An antibody Fv against a Solirubrobacter winged helix protein

The target is a winged helix DNA-binding protein from Solirubrobacter, and the sequence used may be only one domain of it.

Target sequence: MAIEAILRAGRAAIDELHRRLAERGHPDVRPAHGYAFQAIGADGTTASALGERLNVTKQAAGQMVDELTRLGYVTREPDPADGRRRLVQLTPRGVDCLRASADVFEEIVAEWRARGDDVDAAVAALTGLTDLYGGALRPIW

The site is mostly helical. It takes in Tyr35 to Asp43, ending in a loop, nearby Arg53, a helix running from Pro92 to Glu106, and a C-terminal region around Asp131 and Leu137.

Starting Fv: VH: EVQLQQSGPELVKPGASVKISCKASGYISTFSSSHWVKQSHGKSLEWVGYTRPLFGRKGYNQKFKSKATLTLDNSSRTAYMELRSLTSEDSAVYYCVRLGGFFWEFAKLYWGQGTTLTVSS VL: DIKMTQSPSSMYASLGERVTITCKASQGIYEALSWFQQKPGKSPKTLIYRTDTLMDGVPSRFSGSGSGQDYSLTISSLEYEDMGIYYCLQSFRRRLTFGAGTKLELK

Folding the sequences together gives this model.
């Protein structure tokens, strides 16, 4: 019961995020893309470092970068220190998607509070659960 | 809501080292980052560096790279800054700062109460 | 590094007056800008994050606006407790950078 409720709530929140992102001009963003955006960050990274961070092969990371490039979310730039390497950087559209994602999550939490639920108590209980097994949370999204 | 509790004031001799702690209460996102900021008497704030649990990232202001070592203990939700080879120029108030949230660039920003470091000859 | 140029460096204002402080970034920061207040001998207190969103418990007389490189903080009707130093901060890059501060004093 409790674990199923946690998993269903997380899935529901992520599904609602992507539904609202589509309304805000991001209809083709998948959950895995959000992970990649965080691994790239505002300063950028190489495709090989991205693969390591996402725990996927360099080839799989390269395919994701190609897809995100075609969607307009990242660019590949020559590395000034090593002309054979490419730096993957977020475009303004990539930054906008991160901003929109933050906005949507705040909206979802506000709607949850507006139901009259004790959200702070729920967060405290979930924090207790993560403290039992480790502090690292890897987004499924 | 995040509250940050820093270790107490330090009075140390030149050449010594000090380790300042910053413990977070409440929920800590894997996307949040812990930053350290130096404020000298009547001076602007200077960024020292950061740690971030996601992907084990950290980075330093070049000015502080040989002075400071930043670590993070996820299990205790405590960030640490060690300052070494102390001189009077290191005397300042040091703040920890958390950008707490999923998308840290746009997240809420919380300040610790500060740790006063006095290095006296 | 993203330089944050804050204006004015100091100002005097009367109670009830509308006060505006500006902050200009050396490049676009995608509204990743916060405002914080520091009173003498106290730790900083964040007022606004994400350009225009108030932290919990911050009075509604505070507001923020801006986009691209140009940002402002407005106090609609100055109160005695608003005296102190105000700073802007950008968080778009990992290296946080700060305005030099605006000291707000009672006229």
């Amino acid at each position: 019961m409790a674990i199923e409720a946690i998993l269903r709530a997380g899935r529901a929140a992520i599904d609602e995020l992507h539904r609202r992102l589509a309304e805000r001009g991001h209809p083709d963003v998948r959950p895995a893309h959000g992970y990649a955006f965080q691994a790239i960050g505002a300063d950028g990274t190489t495709a090989s470092a991205l693969g390591e961070r996402l725990n996927v092969t360099k080839q799989a990371a390269g395919q994701m970068v190609d897809e995100l490039t075609r969607l307009g979310y990242v660019t590949r730039e020559p590395d000034p220190a090593d002309g054979r390497r490419r730096l993957v950087q977020l475009t303004p559209r990539g930054v906008d998607c991160l901003r929109a994602s933050a906005d949507v999550f705040e909206e979802i939490v506000a709607e949850w509070r507006a139901r009259g639920d004790d959200v702070d108590a729920a967060v405290a209980a979930l924090t207790g659960l993560t403290d039992l097994y480790g502090g690292a949370l890897r987004p499924i999204w | 809501e995040v509250q940050l509790q820093q270790s107490g004031p330090e009075l140390v001799k030149p050449g010594a080292s000090v380790k300042i702690s910053c413990k977070a209460s409440g929920y800590i996102s894997t996307f949040s980052s812990s930053h350290w900021v130096k404020q000298s008497h009547g001076k602007s704030l200077e960024w020292v560096g950061y740690t971030r649990p996601l992907f084990g990232r950290k980075g330093y202001n070049q000015k502080f790279k040989s002075k400071a070592t930043l670590t993070l203990d996820n299990s205790s939700r405590t960030a640490y800054m060690e300052l070494r080879s102390l001189t009077s120029e290191d005397s300042a108030v040091y703040y920890c700062v958390r950008l707490g949230g999923f998308f840290w660039e746009f997240a809420k920003l919380y300040w610790g109460q500060g740790t006063t470091l006095t290095v006296s000859s | 590094d993203i330089k944050m140029t804050q204006s004015p460096s100091s100002m005097y204002a009367s109670l009830g007056e509308r006060v505006t402080i500006t902050c200009k970034a050396s490049q676009g920061i995608y509204e990743a800008l916060s405002w914080f207040q520091q009173k003498p001998g106290k730790s900083p207190k964040t007022l606004i994050y994400r350009t225009d969103t108030l932290m919990d418990g911050v009075p509604s007389r505070f507001s923020g606006s801006g986009s691209g490189q140009d940002y402002s903080l407005t106090i609609s009707s100055l109160e005695y407790e608003d005296m102190g130093i105000y700073y802007c901060l950008q968080s778009f890059r990992r290296r946080l950078t700060f305005g030099a501060g605006t000291k707000l004093e009672l006229k």

Binder residues are marked HC (heavy chain) or LC (light chain), and unmarked residues belong to the target. Numbering runs sequentially along each chain and follows no antibody scheme. All structures and binding outcomes here are computed, and none has been checked by experiment. Each mutant is made from and compared with the template, the best design so far.

1. LC R50H, in CDR-L2, is predicted to weaken binding. The arginine forms salt bridges with Asp103 and Glu106, whereas histidine only rests against Arg99. HC Phe103 also loses Ser101 and Ala102. A short, mostly neutral ring is probably a poor partner for this acidic pair.

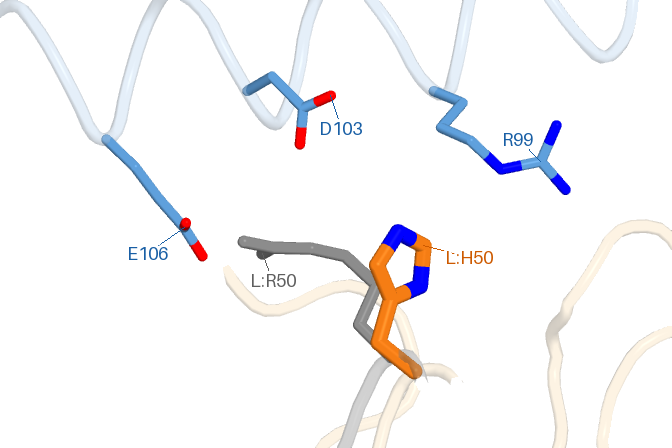
LC R50H beside Arg99, Asp103 and Glu106, with the old side chain gray, the new one orange and target residues blue. Throughout, dashed lines are the polar contacts of just the one model drawn; only those that persist from model to model count as bonds in the text.

2. With HC F106P, in CDR-H3, predicted affinity is far lower. The phenylalanine lies against Leu98 and Arg99, and the mutant cannot be placed reliably on the target. Proline removes a broad nonpolar surface and restricts the backbone, and either effect could be responsible.

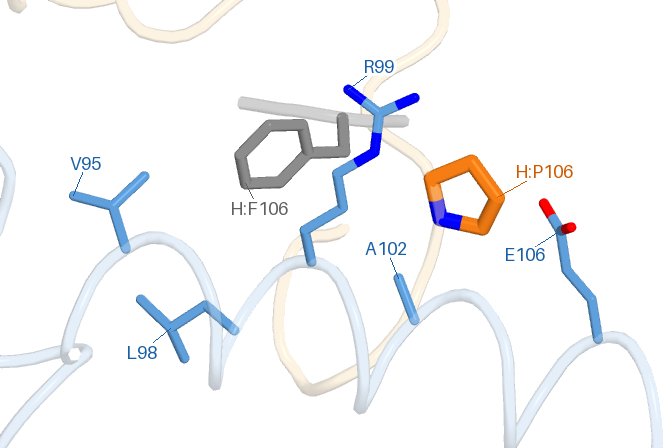
HC F106P with Val95, Leu98, Arg99, Ala102 and Glu106.

3. The mutant combining HC G26H, HC R52K and LC F92V is predicted to bind much worse, and its position on the target is uncertain. In the template, HC Gly26 has no lasting contact, HC Arg52 grazes Gln38, and LC Phe92 in CDR-L3 covers Ala42 and Val95. Shrinking that ring is a plausible cause, but the three changes cannot be separated.

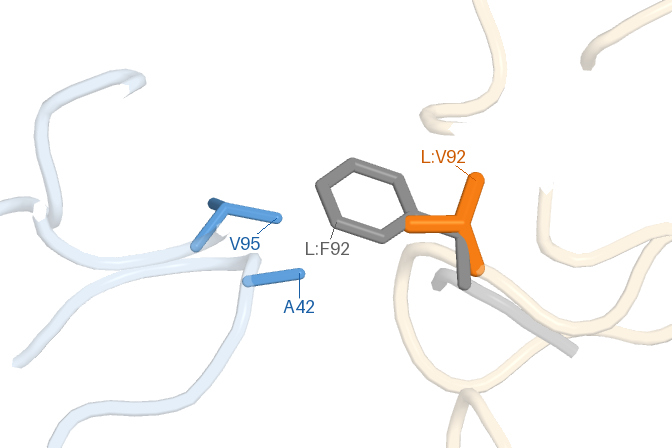
LC F92V with Ala42 and Val95.

4. HC R57K, in CDR-H2, leaves predicted affinity about level. Lysine, like arginine, leans on Arg53 and brings a positive charge close to it, so both the packing and the likely repulsion remain.

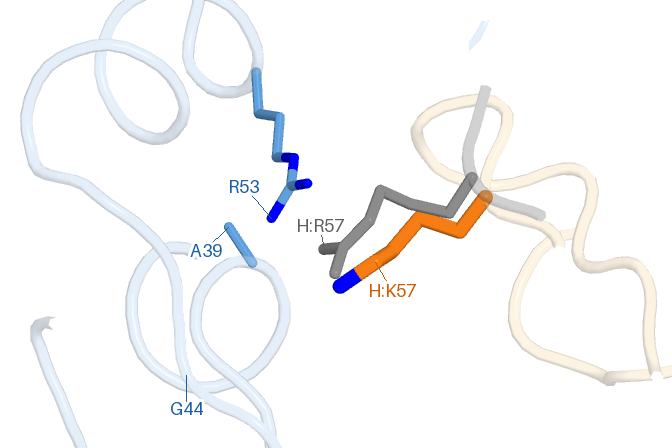
HC R57K with Ala39, Gly44 and Arg53.

5. LC R94E, in CDR-L3, is predicted to bind about as well as the template. The arginine touches Asp43 and forms a salt bridge with it, but also sits near the positive Arg53. Glutamate trades all this for a like charge near Asp43. That the reversal is tolerated suggests the salt bridge brings little net benefit.

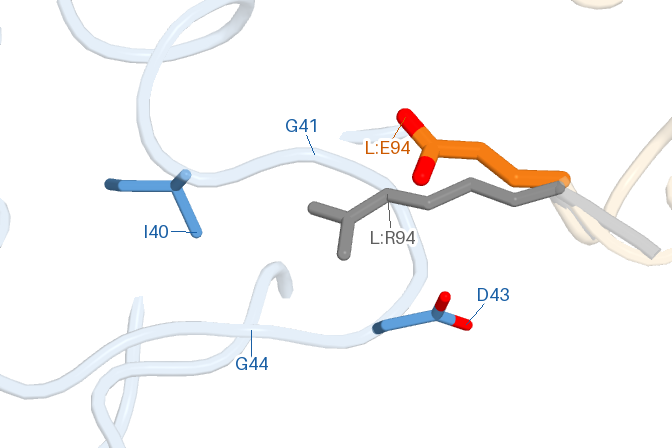
LC R94E with Ile40, Gly41, Asp43 and Gly44.

6. Together, HC Y27V, HC F31Y and LC R94K make little difference to predicted binding. In CDR-H1, HC Val27 gives up the tyrosine's contact with Val123 and just brushes Thr127, while HC Tyr31 reaches Leu137, which the phenylalanine does not steadily do. LC Lys94 keeps the Asp43 salt bridge and adds a backbone hydrogen bond to that residue. These shifts may offset one another, or each may be minor.

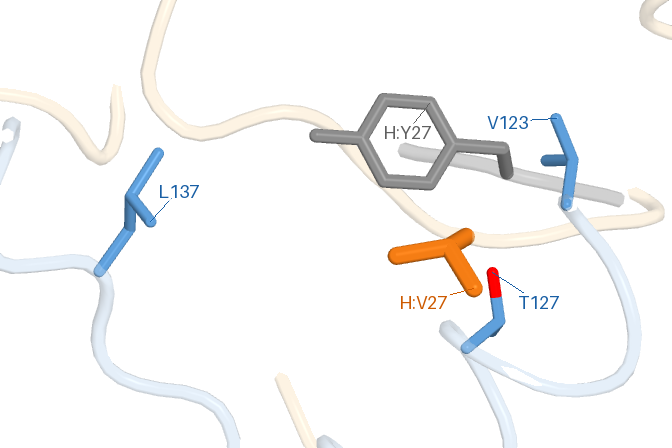
HC Y27V with Val123, Thr127 and Leu137.

7. Predicted affinity is essentially unchanged by HC L54N, in CDR-H2. The leucine has no persistent contact, and asparagine makes a hydrogen bond to Tyr35. The new bond may only repay the cost of taking these polar groups out of water.

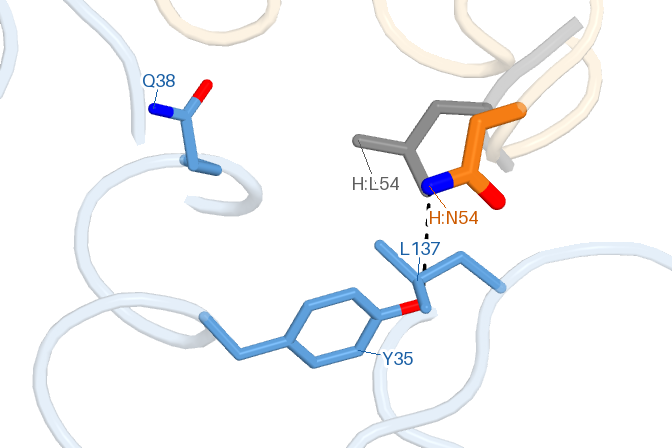
HC L54N with Tyr35, Gln38 and Leu137.

8. LC Y30R, in CDR-L1, is expected to be a weaker binder. The tyrosine covers Pro92 and Val95, while arginine makes only a backbone hydrogen bond to Arg99. CDR-H3 also shifts: HC Phe103 leaves Ser101, Ala102 and Phe105, and HC Phe102 picks up Leu98, Ser101 and Ala102. The nonpolar start of this helix seems better served by a ring than by a charge.

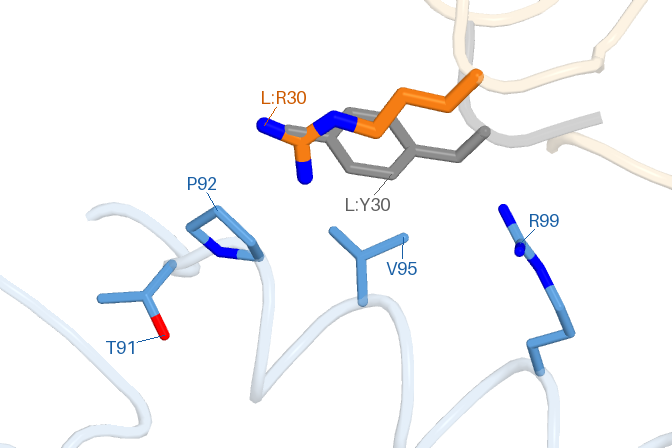
LC Y30R with Thr91, Pro92, Val95 and Arg99.

9. Combining HC T30S, HC F106P and LC R93W is predicted to weaken binding greatly. No dependable complex emerges. In the template, HC Thr30 touches Leu137, and LC Arg93 meets Ala42, hydrogen bonds to its backbone and pairs with Asp43. The proline has a similarly large effect alone in mutant 2, so little can be learned about the other two changes.

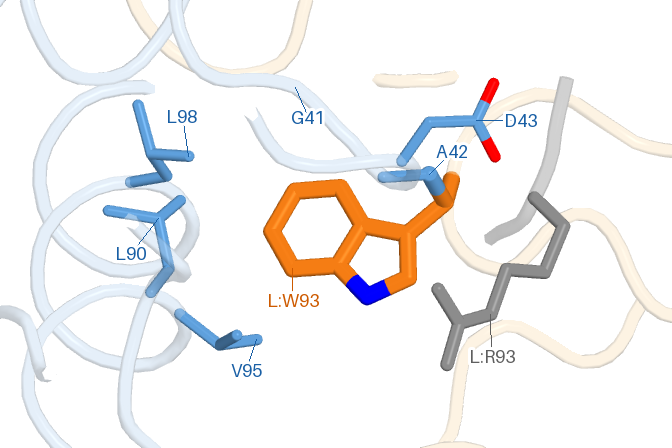
LC R93W with Gly41, Ala42, Asp43, Leu90, Val95 and Leu98.

10. HC F103H, LC R50S and LC F92N give a mutant whose predicted affinity is far lower. Its placement is too uncertain to assign contacts. The changes put a polar residue where HC Phe103 meets Leu98, Ser101, Ala102 and Phe105, remove the charge facing Asp103 and Glu106, and take the ring off Ala42 and Val95. Any or all could contribute.

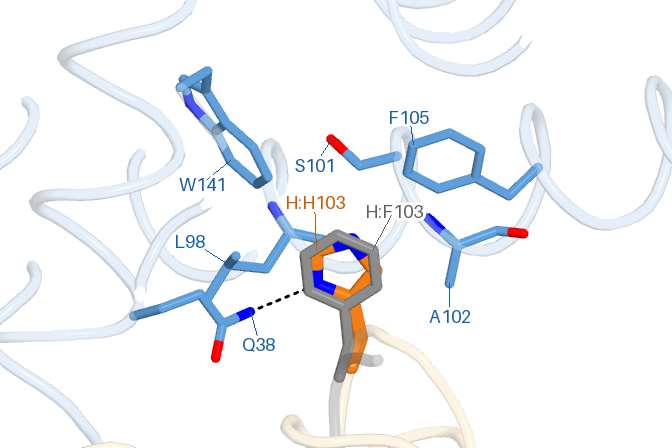
HC F103H with Gln38, Leu98, Ser101, Ala102, Phe105 and Trp141.

11. LC R94T is predicted to strengthen binding. In place of the arginine's salt bridge, threonine makes two kinds of hydrogen bond to Asp43, one through the side chain and one involving backbone. HC Phe55 gains Tyr35, although LC Phe92 loses Ala42 and LC Arg93 loses its Asp43 salt bridge. Unlike arginine, glutamate or lysine, a small neutral hydroxyl can engage Asp43 without bringing charge into a region that holds both signs, which may explain the gain. This mutant becomes the template.

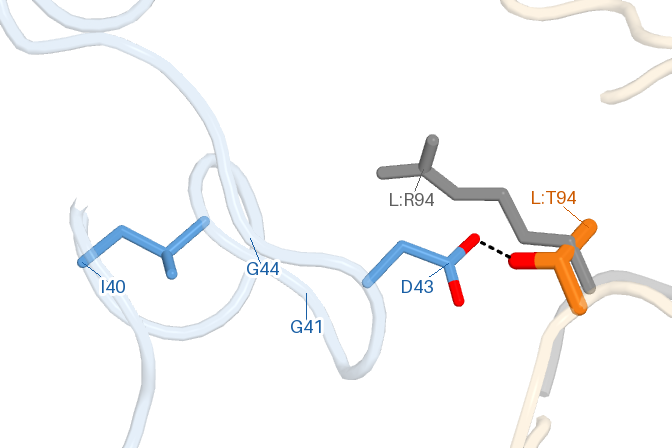
LC R94T with Ile40, Gly41, Asp43 and Gly44.

12. With HC F31V, HC R57Q and LC T53R, predicted affinity is higher. HC Val31 drops the contacts that the phenylalanine makes with Gln38 and Leu137 in this template. HC Gln57 still lies against Arg53, now without a like charge. LC Arg53, replacing a CDR-L2 threonine with no stable contact, forms salt bridges with Asp103 and Glu106, and LC Phe92 regains Ala42. Better charge matching is a likely explanation, though no change is tested alone. All three enter the template.

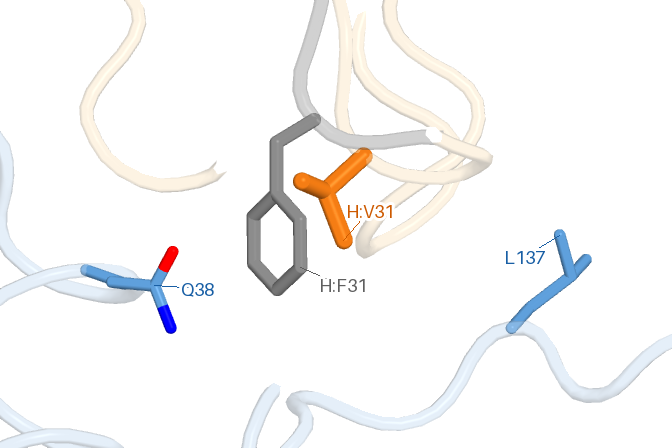
HC F31V with Gln38 and Leu137.

13. The mutant carrying HC L54F, HC F55L and HC F102L is predicted to bind worse. HC Phe54 reaches Tyr35, Arg53 and Pro139, where leucine only skims Gln38 and Leu137. HC Leu55 keeps Arg53 but loses the ring's contacts with Tyr35, Gln38 and Ala39, while HC Leu102 retains Phe105 and Trp141. Elsewhere, HC Val31 gains Gln38 and LC Tyr30 loses a backbone hydrogen bond to Arg99. A ring at HC 54 may be unable to stand in for one at HC 55, but the cause is not isolated.

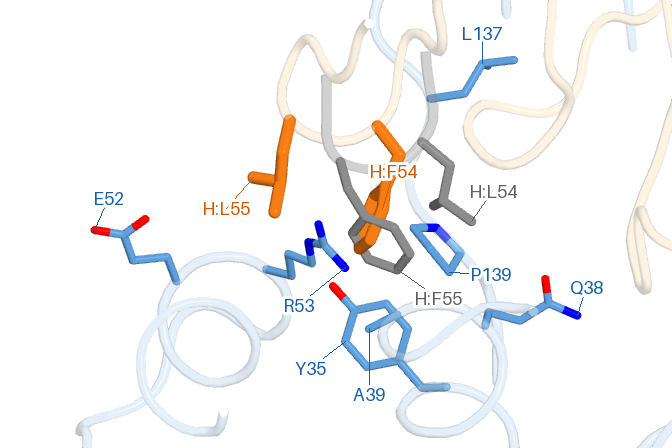
HC F55L and HC L54F with Tyr35, Gln38, Ala39, Glu52, Arg53, Leu137 and Pro139.

14. Pairing HC L54F with LC R53H lowers predicted affinity. HC Phe54 settles against Tyr35, Gln38 and Leu137, more than the leucine manages, but LC His53 hardly reaches Asp103 and Glu106. The lost salt bridges are the likelier cause and echo mutant 1. Still, HC L54F appears in both this mutant and the last, so it may also carry a cost.

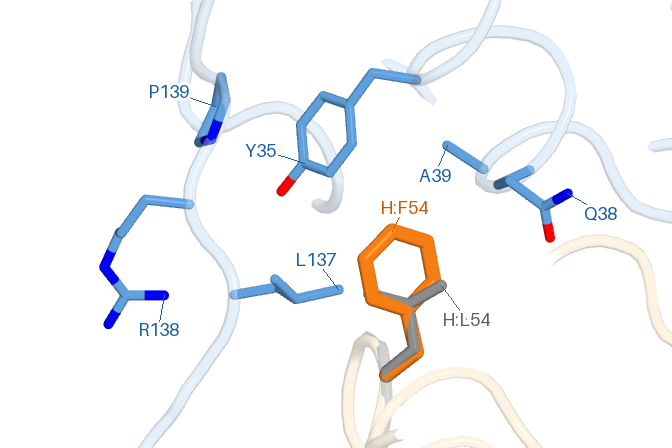
HC L54F with Tyr35, Gln38, Ala39, Leu137, Arg138 and Pro139.

15. LC Y49L, a framework change next to CDR-L2, is expected to give a weaker binder. The tyrosine hydrogen bonds to Glu106, while leucine has no hydroxyl and keeps no regular contact. HC Gln57 also slips off Arg53, and LC Phe92 off Ala42, suggesting that the tyrosine helps to seat the whole Fv.

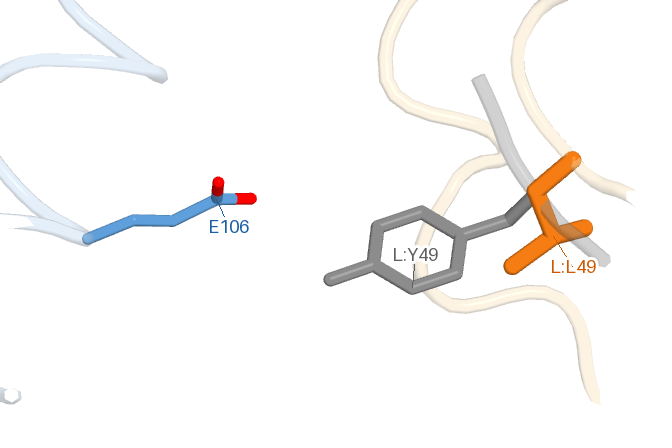
LC Y49L with Glu106.

16. Predicted affinity is lower for HC R52T, in CDR-H2. Neither side chain touches the target consistently, so the contacts do not explain the result. The arginine might support the shape of its own loop.

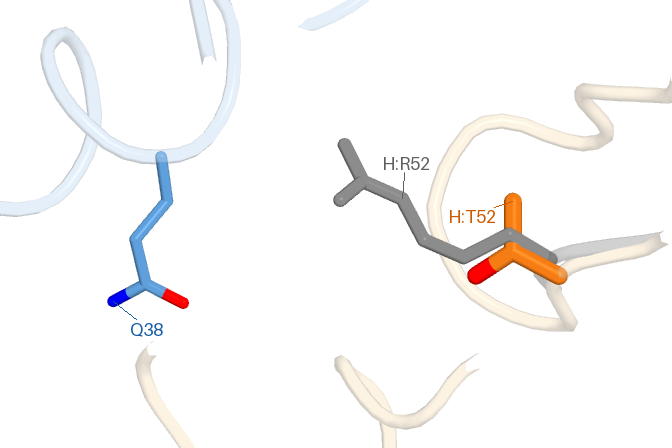
HC R52T with Gln38.

17. HC F103V together with LC L96W is predicted to bind better. The valine keeps Leu98, Ala102 and Phe105 while giving up Ser101 and Trp141, and HC Phe102 gains Tyr35. Neither leucine nor tryptophan at LC 96 in CDR-L3 makes a sustained target contact, so any effect there is probably indirect. The pair may let CDR-H3 settle differently, but neither can be credited alone. Both are kept.

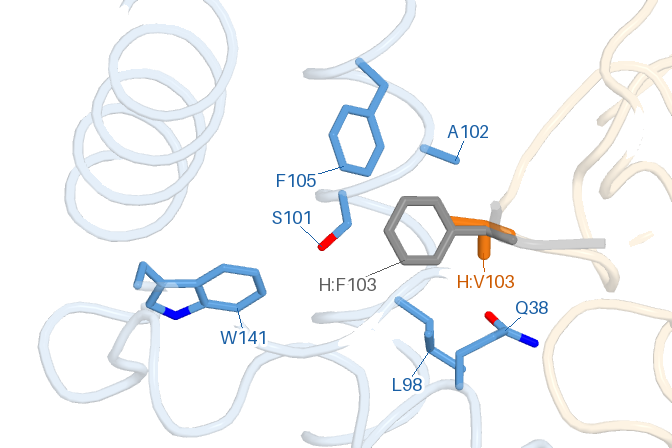
HC F103V with Gln38, Leu98, Ser101, Ala102, Phe105 and Trp141.

Mutant 17 is the best design overall, carrying HC F31V, R57Q and F103V and LC T53R, R94T and L96W. Its modelled interface is confident, and it is predicted to bind far better than the starting Fv.

Final Fv: VH: EVQLQQSGPELVKPGASVKISCKASGYISTVSSSHWVKQSHGKSLEWVGYTRPLFGQKGYNQKFKSKATLTLDNSSRTAYMELRSLTSEDSAVYYCVRLGGFVWEFAKLYWGQGTTLTVSS VL: DIKMTQSPSSMYASLGERVTITCKASQGIYEALSWFQQKPGKSPKTLIYRTDRLMDGVPSRFSGSGSGQDYSLTISSLEYEDMGIYYCLQSFRTRWTFGAGTKLELK

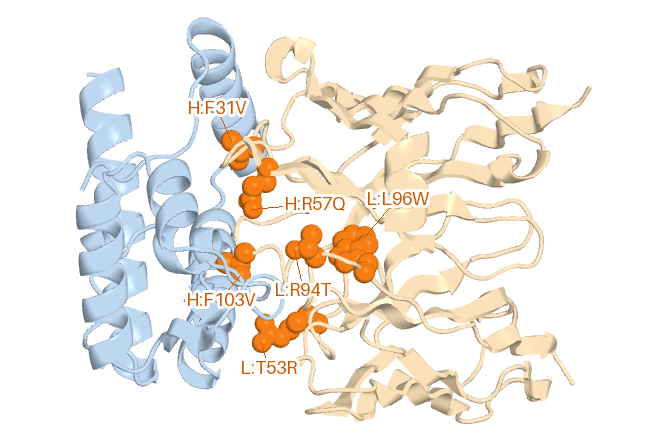
The final complex, with the target pale blue, the binder pale orange and side chains that differ from the start as orange spheres.

The predictions favor a binder that covers the nonpolar face of the Pro92 to Glu106 helix and matches its acidic end. That means rings at HC 106 against Leu98 and Arg99 and at LC 30 against Pro92 and Val95, and probably at LC 92 against Ala42 and Val95. HC 103 stays nonpolar, with valine sufficient alongside LC Trp96. Asp103 and Glu106 are best met by arginines at LC 50 and LC 53, with LC Tyr49 hydrogen bonding to Glu106.

Around Asp43 and Arg53, the predictions lean toward neutral polar side chains: threonine at LC 94 and, less certainly, glutamine at HC 57. HC Phe55 and HC Phe102 cover Tyr35 and Gln38, while LC Arg93 and HC Glu105 hydrogen bond to the Ala42 backbone. HC Arg77 pairs with Asp131, though its importance is untested.

The changes to avoid, on these predictions, are proline at HC 106, arginine at LC 30, histidine in place of the CDR-L2 arginines, leucine at LC 49, and threonine at HC 52, even though that position has no steady target contact. Extra contacts from HC 54 bring no predicted gain in any mutant tried.